Researcher: The target is a Helicobacter dihydroneopterin aldolase/epimerase domain-containing protein, and the site is a mostly helical surface where aromatic rings lie among acidic and basic side chains. A nanobody must cover those rings while accommodating the charges beside them.

Target sequence: MELCLIIEDLTLDTIIGILPHERIQAQKLHLNAKIFYDYHQEFLDYTHIIEFITNDIHKHKYELLEDLLLNLTKNLKDTFVNITSLYLEVKKPEILKDCIPGASIKRSFV

Starting nanobody: DVQLVESGGGLVQPGGSLRLSCAASESILSGHMMAWYRQGPGEQRELVAVIFSESYATYADSVKGRFTISRDNAKNMVYLLMSNLRPEDTAVYYCNRYYSEPWGQGTQVTVSS

In silico complex, binder last:
């Protein structure tokens, strides 16, 4: 049976981006996720998923949003083996005055 | 910045057991995800097990049901209990905080008859 764990509006302060000031100053990153998994007897616990995502992003200090999306989805699957597919969306709400740029990924492991 | 020392490796027969230990300074394990990794000859380092800040644990498919990761925050220790060992478990085993550098020396586990 497939279930979906939903995380909306996870806000992190982290090093992200390629610009010189981005490499040394933390900025807000907004993350949304839908995590589909094969349920047998155990639910995925959102507290563990949030802890993992937070640690991964803080430790890696990703440059491109696309690098974050590709690596984080692989690392989530490697850690939580029952994941069947993921949707992740990340946005940098502070970088531009007139819009919020971001990127997303939909990734299947089946 | 972080000092982690792995120990407990050795030579063991197939089907045997070993308990690996990871000792850290008393201030760095609490509140952190900890992990065991391994690297076989000519292979890339791979994740074996992760233990979350509240002792929830996850395992690679290849070791699930045979290995158990645990932590003792009061002693700043992380352990890996390995049971029913197979020759393919032969590797240098490393303990670290999740995705952190630098890596320690590791501890060699050799499984052979």
């Amino acid at each position: 049976m497939e279930l979906c764990l939903i995380i909306e509006d996870l806000t992190l302060d982290t090093i992200i981006g390629i610009l010189p000031h981005e490499r040394i100053q933390a900025q807000k990153l907004h993350l949304n996720a839908k995590i589909f998994y094969d349920y047998h007897q155990e639910f995925l616990d959102y507290t563990h998923i949030i802890e993992f995502i937070t640690n991964d992003i803080h430790k890696h200090k990703y440059e491109l949003l696309e690098d974050l999306l590709l690596n984080l989805t692989k690392n989530l699957k490697d850690t939580f083996v029952n994941i069947t597919s993921l949707y992740l969306e990340v946005k940098k709400p502070e970088i531009l005055k007139d819009c919020i740029p971001g990127a997303s990924i939909k990734r299947s492991f089946v | 910045d972080v000092q982690l020392v792995e120990s407990g490796g050795g030579l063991v027969q197939p089907g045997g057991s070993l308990r690996l230990s990871c000792a850290a300074s008393e201030s760095i394990l609490s509140g952190h995800m900890m992990a065991w990794y391994r690297q076989g000859p000519g292979e890339q380092r791979e994740l074996v097990a992760v233990i979350f800040s509240e002792s929830y644990a996850t395992y690679a498919d290849s070791v699930k049901g045979r290995f158990t990761i645990s932590r003792d925050n009061a002693k700043n220790m992380v352990y890996l209990l390995m049971s029913n060992l197979r020759p393919e478990d032969t590797a240098v085993y490393y303990c670290n905080r999740y995705y952190s550098e630098p890596w320690g020396q590791g501890t060699q586990v050799t499984v052979s008859s």

How does this design meet the site?

Modeller: All structures and outcomes here are computed predictions, and real binding may differ. Numbering is sequential along each chain, without an antibody scheme. The binder's Phe52, in CDR2, rests against target His48, Glu51, Phe52, Thr79 and Phe80, so each chain has a Phe52 at the interface. Binder Ser53 and Thr58 add hydrogen bonds, Met33 in CDR1 covers target Glu51, Phe52 and Asn55, and CDR3 reaches target Asp56, Lys59, His60 and Asn75. Each variant is compared with its parent, the best design so far.

Researcher: What does p.Tyr99Asn do in the binder's CDR3?

Modeller: It is predicted to diminish binding greatly. Tyr99 lies against target His60 and Asn75, hydrogen bonding to the latter. The variant has no reliable pose, perhaps because asparagine cannot replace the ring's contacts in this parent.

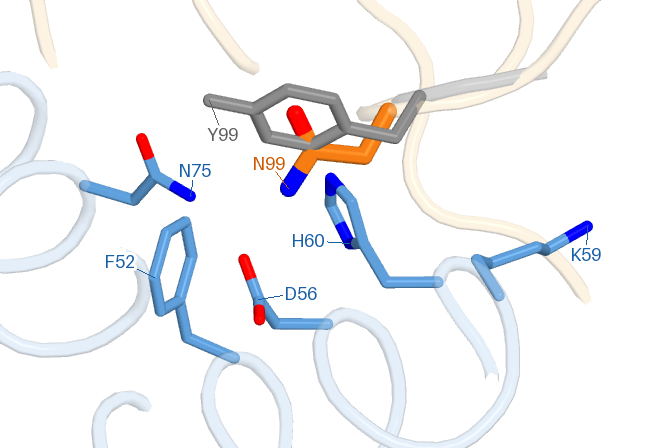
p.Tyr99Asn on the parent's pose, with the old side chain gray, the new one orange, and target residues including His60 and Asn75 blue. The close-ups each come from a single predicted structure, whose polar contacts are dashed; the text goes by what most predictions agree on, which may be fewer bonds.

Researcher: And p.Phe52Ile/p.Tyr59Trp/p.Tyr98Phe/p.Tyr99Gln, across CDR2 and CDR3?

Modeller: That ranks far worse and cannot be placed reliably. The binder loses rings at 52 and 99, plus the Tyr98 hydroxyl, the likely hydrogen bond partner of target Asp56. Tyr59 only grazes target Val81. No single change can be blamed.

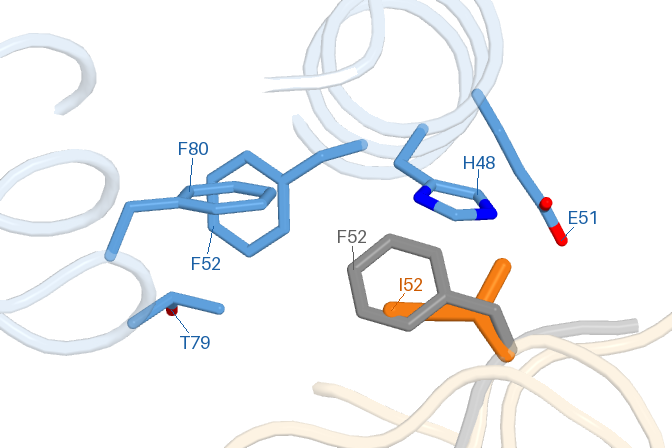
p.Phe52Ile on the parent's pose, near target His48, Phe52 and Phe80.

Researcher: What about p.Tyr56Asp in CDR2?

Modeller: A large predicted loss. Tyr56 leans on target His48, and a short carboxylate probably cannot supply that surface, though the new pose is uncertain.

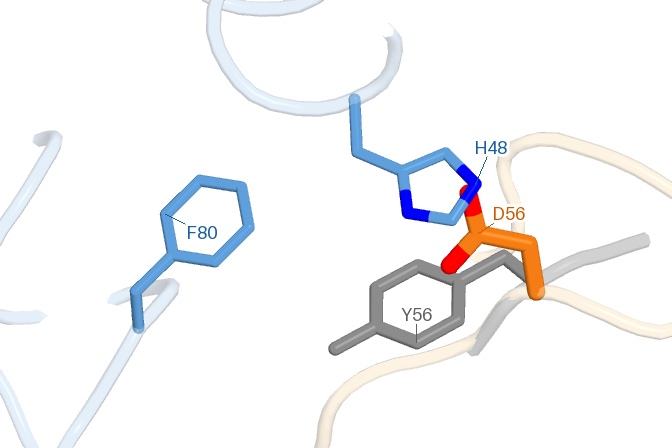
p.Tyr56Asp on the parent's pose, beside target His48 and Phe80.

Researcher: How does p.Ser53Lys/p.Tyr56Asn/p.Tyr98Arg/p.Tyr99Phe fare?

Modeller: It is predicted to bind far worse, with no dependable pose. Ser53 hydrogen bonds to target Glu51 through both backbone and side chain. Lysine offers a complementary charge but may be too long, and three contacting tyrosines change with it.

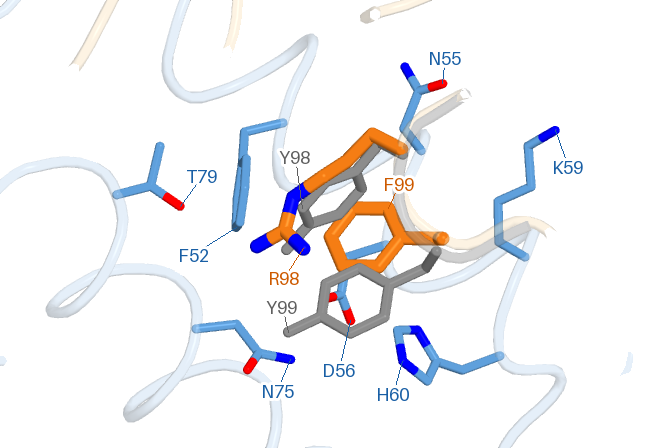
p.Tyr98Arg/p.Tyr99Phe on the parent's pose, near target Phe52, Asp56 and His60.

Researcher: And p.Phe52Gln/p.Tyr56Phe/p.Arg97Lys/p.Ser100Val?

Modeller: This ranks far worse, and its contacts are unresolved. It removes the central ring at 52 and the Ser100 hydroxyl, in a residue that hydrogen bonds to target Lys59. Arg97 sits near that same positive residue, and lysine would keep the like charge.

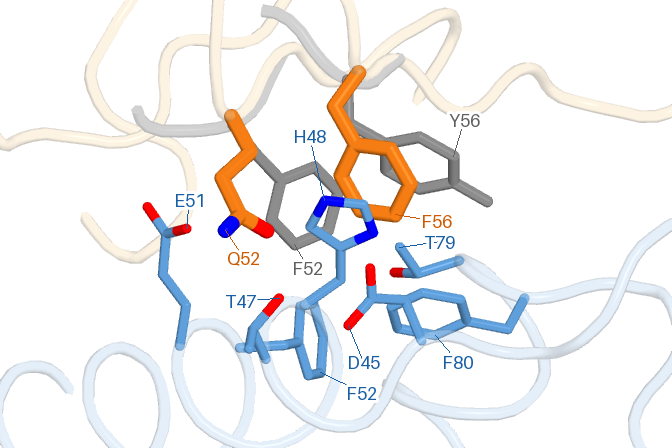
p.Phe52Gln/p.Tyr56Phe on the parent's pose, near target His48, Glu51 and Phe80.

Researcher: What happens with p.Tyr56Arg?

Modeller: Binding is predicted to diminish sharply, and no clear pose emerges. With either charge disfavored here, the likelier cause is losing the tyrosine against target His48.

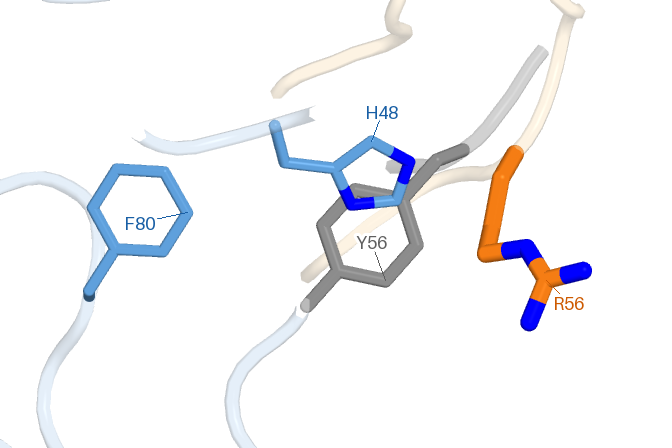
p.Tyr56Arg beside target His48 and Phe80.

Researcher: And p.Thr58His, also in CDR2?

Modeller: It ranks far worse. Thr58 hydrogen bonds to the backbone of target Thr79 and nestles against Thr79 and Phe80. A bulkier imidazole may not fit that close approach, although its placement is uncertain.

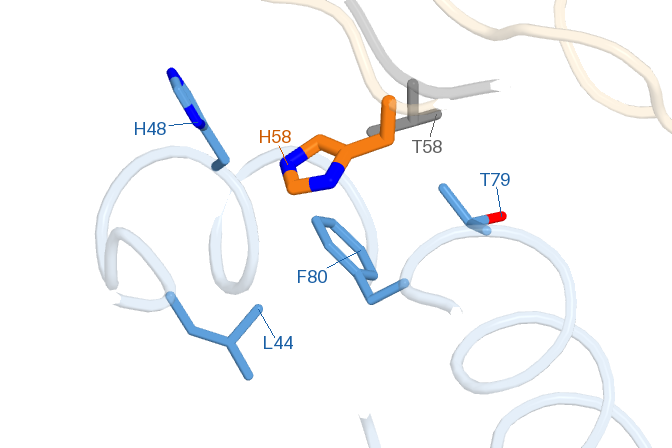
p.Thr58His near target Leu44, His48, Thr79 and Phe80.

Researcher: What of p.Phe52Tyr/p.Arg97Gln/p.Tyr98Asp/p.Tyr99Ile?

Modeller: The predicted loss is large, with no trustworthy pose. Glutamine removes the like charge near target Lys59, but aspartate replaces a ring touching target Phe52 and Asp56, where it might be repelled. The four effects cannot be separated.

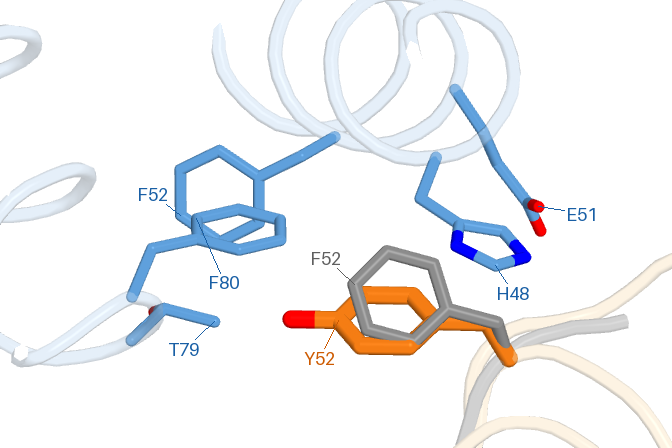
p.Phe52Tyr on the parent's pose, near target His48, Phe52 and Thr79.

Researcher: How about p.Val50Leu/p.Ser53Thr/p.Tyr56Leu/p.Ser100Tyr?

Modeller: It is predicted to bind much worse and lacks a settled pose. Val50 in CDR2 only brushes target Thr79. Enlarging the two serines could disturb their hydrogen bonds to target Glu51 and Lys59, and the ring at 56 disappears too.

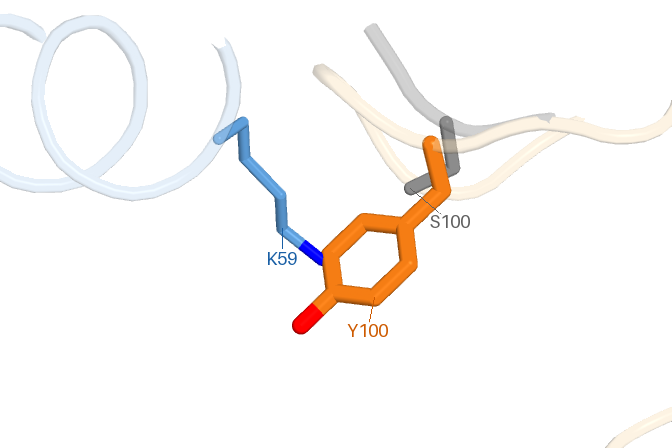
p.Ser100Tyr on the parent's pose, beside target Lys59.

Researcher: And p.Val50Gln/p.Phe52Ile/p.Tyr98Trp/p.Tyr99Asp?

Modeller: That ranks far worse, leaving no reliable contacts to inspect. A larger ring at 98 apparently cannot offset the other changes, which include removing the binder's rings against target Phe80 and His60.

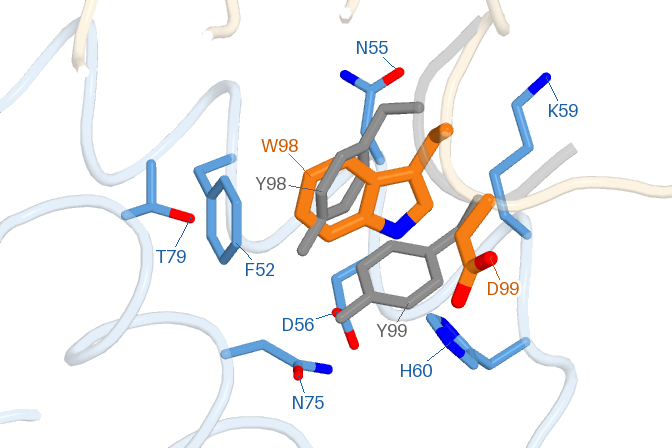
p.Tyr98Trp/p.Tyr99Asp on the parent's pose, near target Phe52, Asp56 and His60.

Researcher: What does p.Glu54Asp do in CDR2?

Modeller: It is predicted to boost binding greatly, and this variant becomes the parent. Glu54 has no steady partner, whereas Asp54 touches target His48 and hydrogen bonds to it. Binder Tyr56 also gains a hydrogen bond to target Glu42. The charge is unchanged, so being one methylene shorter probably positions the carboxylate better.

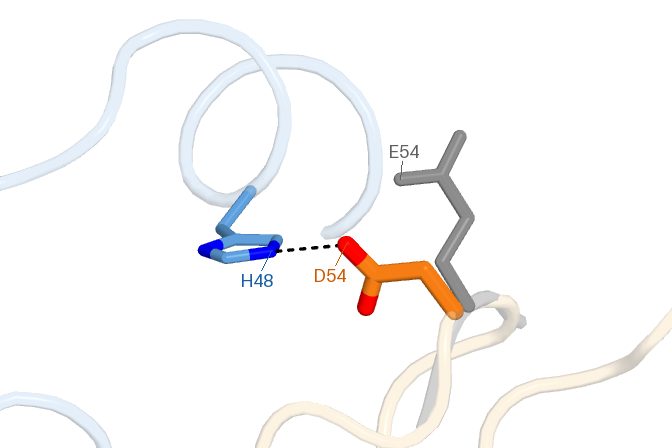
p.Glu54Asp beside target His48.

Researcher: And p.His32Asp/p.Tyr98Ile/p.Tyr99Asn, across CDR1 and CDR3?

Modeller: It ranks better, and all three changes carry forward. Ile98 keeps the contact with target Phe52 but drops Asp56. In this parent Tyr99 merely grazes target Lys59, while Asn99 hydrogen bonds to target Asn55 and lies against Lys59 and His60. Position 32 has no steady contact either way. Asn99 alone is a large predicted loss in the starting design, so its value appears to depend on the surrounding sequence.

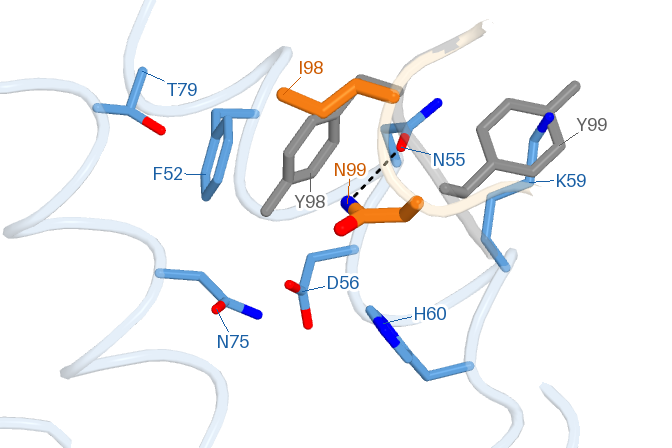
p.Tyr98Ile/p.Tyr99Asn near target Phe52, Asn55, Lys59 and His60.

Researcher: How does p.Ser53Val/p.Asp54Gln/p.Tyr56Lys/p.Asn99Asp compare?

Modeller: It is a large predicted loss, without a dependable pose. The replaced residues hydrogen bond to target Glu51, His48, Glu42 and Asn55, respectively, so several polar anchors are probably disturbed together.

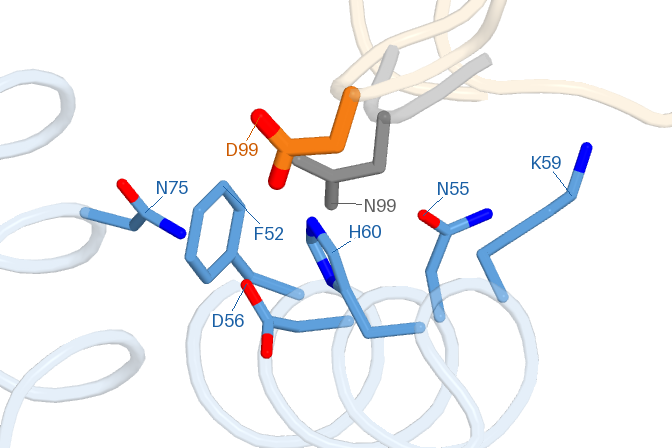
p.Asn99Asp on the parent's pose, near target Asn55, Asp56 and Lys59.

Researcher: What about p.Ile28Thr/p.Ser30Glu/p.Met33Ile/p.Ser55Gly, in CDR1 and CDR2?

Modeller: This is predicted to bind better and becomes the parent. Ile33 covers target Glu51, Phe52 and Asn55 as methionine does, and the other three positions make no steady contact before or after. Elsewhere, the two Phe52 rings gain contact, and binder Asn99 gains a backbone hydrogen bond to target His60 and packing against Asn75. Binder Arg97 no longer sits near target Lys59, while framework Leu47 and Asp61 lose touch with target Thr79 and Val81, respectively. A subtle reseating may explain the result, but no change is isolated.

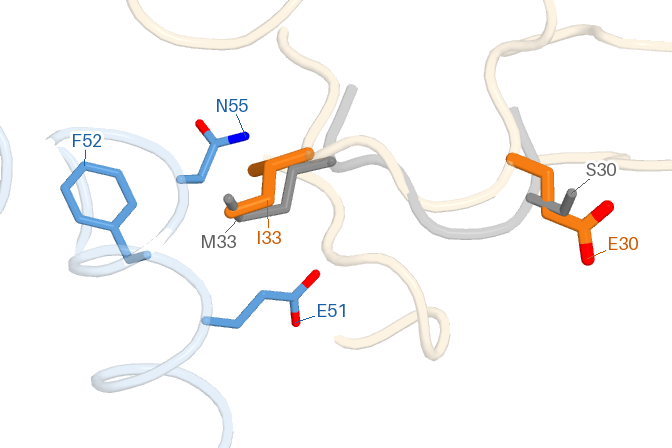
p.Ser30Glu/p.Met33Ile with target Glu51, Phe52 and Asn55.

Researcher: And p.Ile33Ala/p.Phe52Tyr/p.Asn99Asp?

Modeller: It ranks far worse, with an uncertain pose. Alanine offers less cover for target Phe52, tyrosine adds a hydroxyl to a closely surrounded ring, and aspartate adds charge by target His60 and Asn75. Any could contribute.

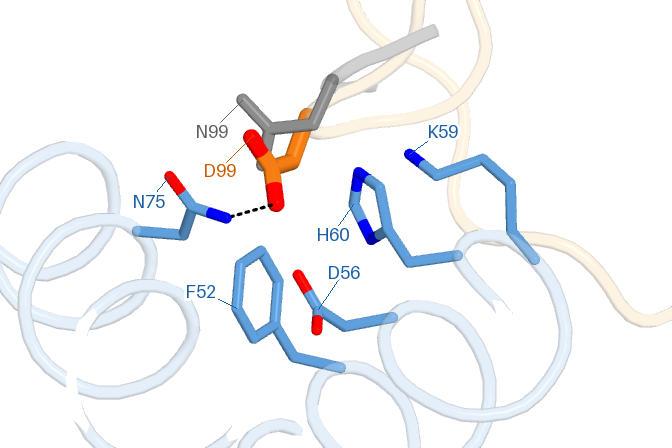
p.Asn99Asp near target Asp56, His60 and Asn75.

Researcher: What happens with p.Ile33Tyr/p.Asp54Leu/p.Tyr56Leu/p.Thr58Asn?

Modeller: Binding is predicted to diminish greatly, and the binder sits differently. Tyr33 leaves isoleucine's patch for target His48, Phe80 and the backbone of Phe43 and Asp45. Both leucines make backbone hydrogen bonds to target Glu42 instead of contacting His48, and Asn58 bonds to the target backbone at Asp78 instead of Thr79. These new contacts apparently do not compensate for the old arrangement.

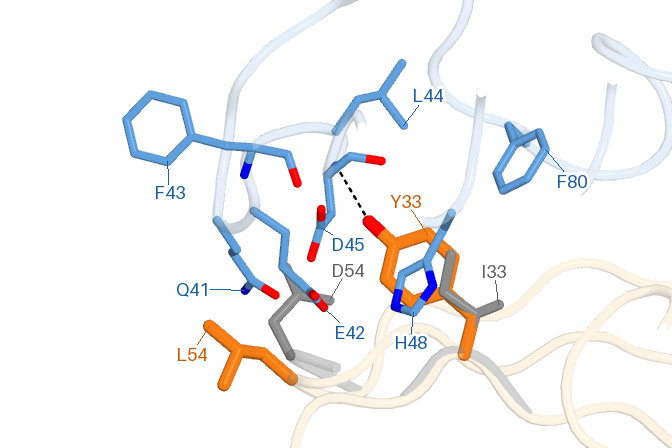
p.Ile33Tyr/p.Asp54Leu near target Glu42, His48 and Phe80, with the parent laid onto the new pose.

Researcher: And p.Ile33Glu alone?

Modeller: A large predicted loss. Glu33 still touches target Glu51 and Phe52, even hydrogen bonding to the latter's backbone, but its carboxylate near Glu51 suggests repulsion. It loses target Asn55, while binder Phe52 and Asn99 lose their packing against target Glu51 and Asn75, respectively.

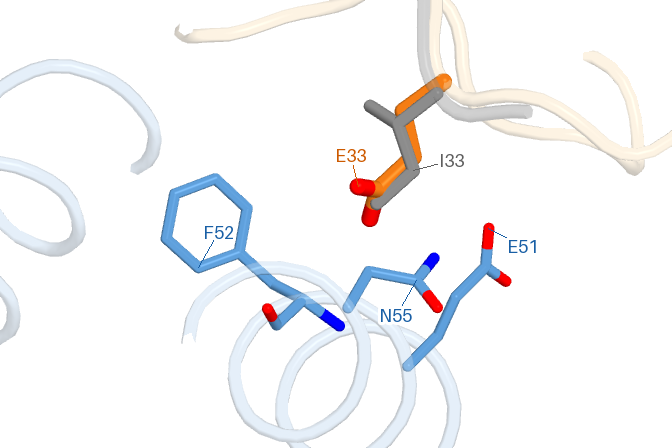
p.Ile33Glu beside target Glu51, Phe52 and Asn55.

Researcher: How about p.Ile33Phe/p.Tyr56Trp/p.Tyr59Leu/p.Ile98Val?

Modeller: It is predicted to bind far worse and cannot be placed with confidence. Larger side chains might crowd target Glu51 and His48, while valine offers target Phe52 less surface. Hydrophobic character alone seems insufficient.

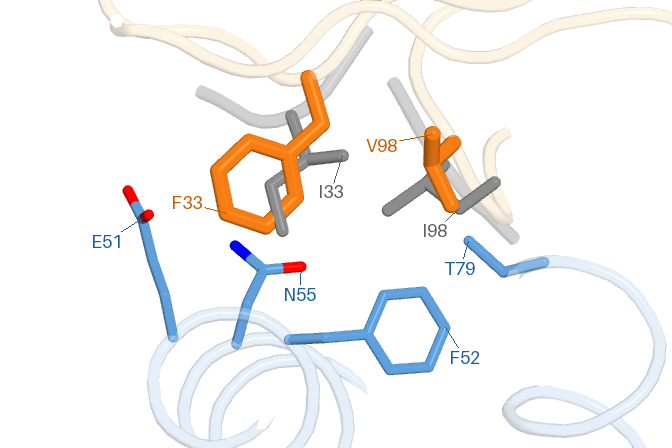
p.Ile33Phe/p.Ile98Val near target Glu51, Phe52, Asn55 and Thr79.

Researcher: What does p.Thr58Lys do?

Modeller: It ranks worse. Lys58 forms a salt bridge with target Glu42 and still touches Phe80, but gives up the hydrogen bond to Thr79's backbone. Binder Val50 and Phe52 also lose target Thr79, and binder Leu47 loses target Asp78. The close fit around threonine seems worth more than the charge pair.

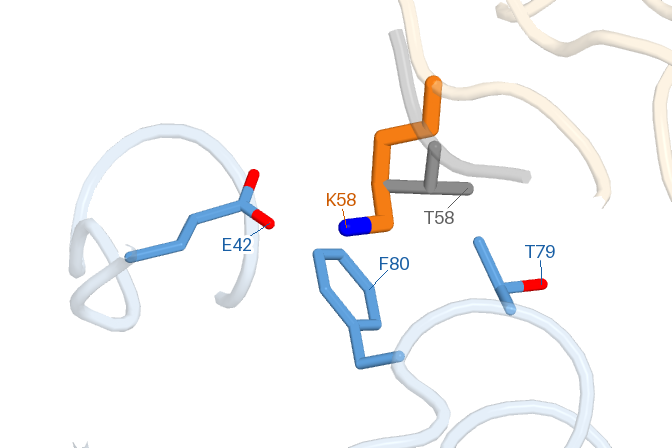
p.Thr58Lys near target Glu42, Thr79 and Phe80.

Researcher: Which design is best overall?

Modeller: The one carrying p.Ile28Thr/p.Ser30Glu/p.His32Asp/p.Met33Ile/p.Glu54Asp/p.Ser55Gly/p.Tyr98Ile/p.Tyr99Asn. It ranks far better than the start, with a confidently predicted interface.

Final sequence: DVQLVESGGGLVQPGGSLRLSCAASESTLEGDIMAWYRQGPGEQRELVAVIFSDGYATYADSVKGRFTISRDNAKNMVYLLMSNLRPEDTAVYYCNRINSEPWGQGTQVTVSS

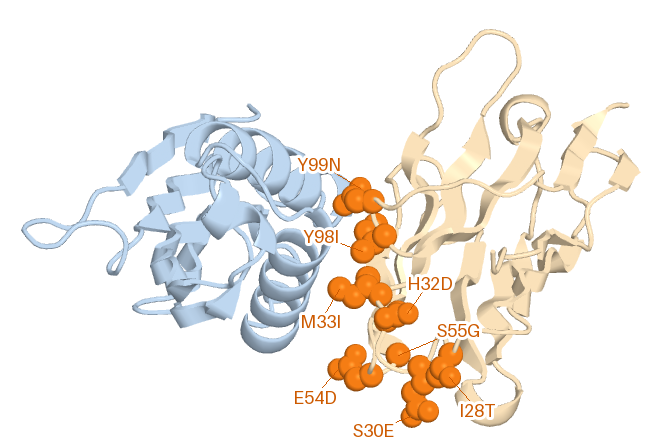
The final complex, with the target pale blue, the binder pale orange, and side chains that differ from the start as orange spheres.

Researcher: So what does this target want from a binder?

Modeller: The predictions favor a fitted hydrophobic center: binder Phe52 against target His48, Phe52 and Phe80, with medium-sized aliphatic residues, Ile33 and Ile98, also covering target Phe52. Around it they favor short hydrogen bonding residues, pairing binder Ser53 with target Glu51, Asp54 with His48, Thr58 with the Thr79 backbone, and Ser100 with Lys59. Binder Tyr56 adds a ring against target His48, and Asn99 suits target His60 and Asn75 in the final sequence context.

Single changes give the clearest support for aspartate at 54, tyrosine at 56 and threonine at 58, while most other preferences rest on contacts and combined changes. The predictions disfavor an acid at 33, a charged replacement for Tyr56, a larger side chain at 58, and replacing several of these anchors at once.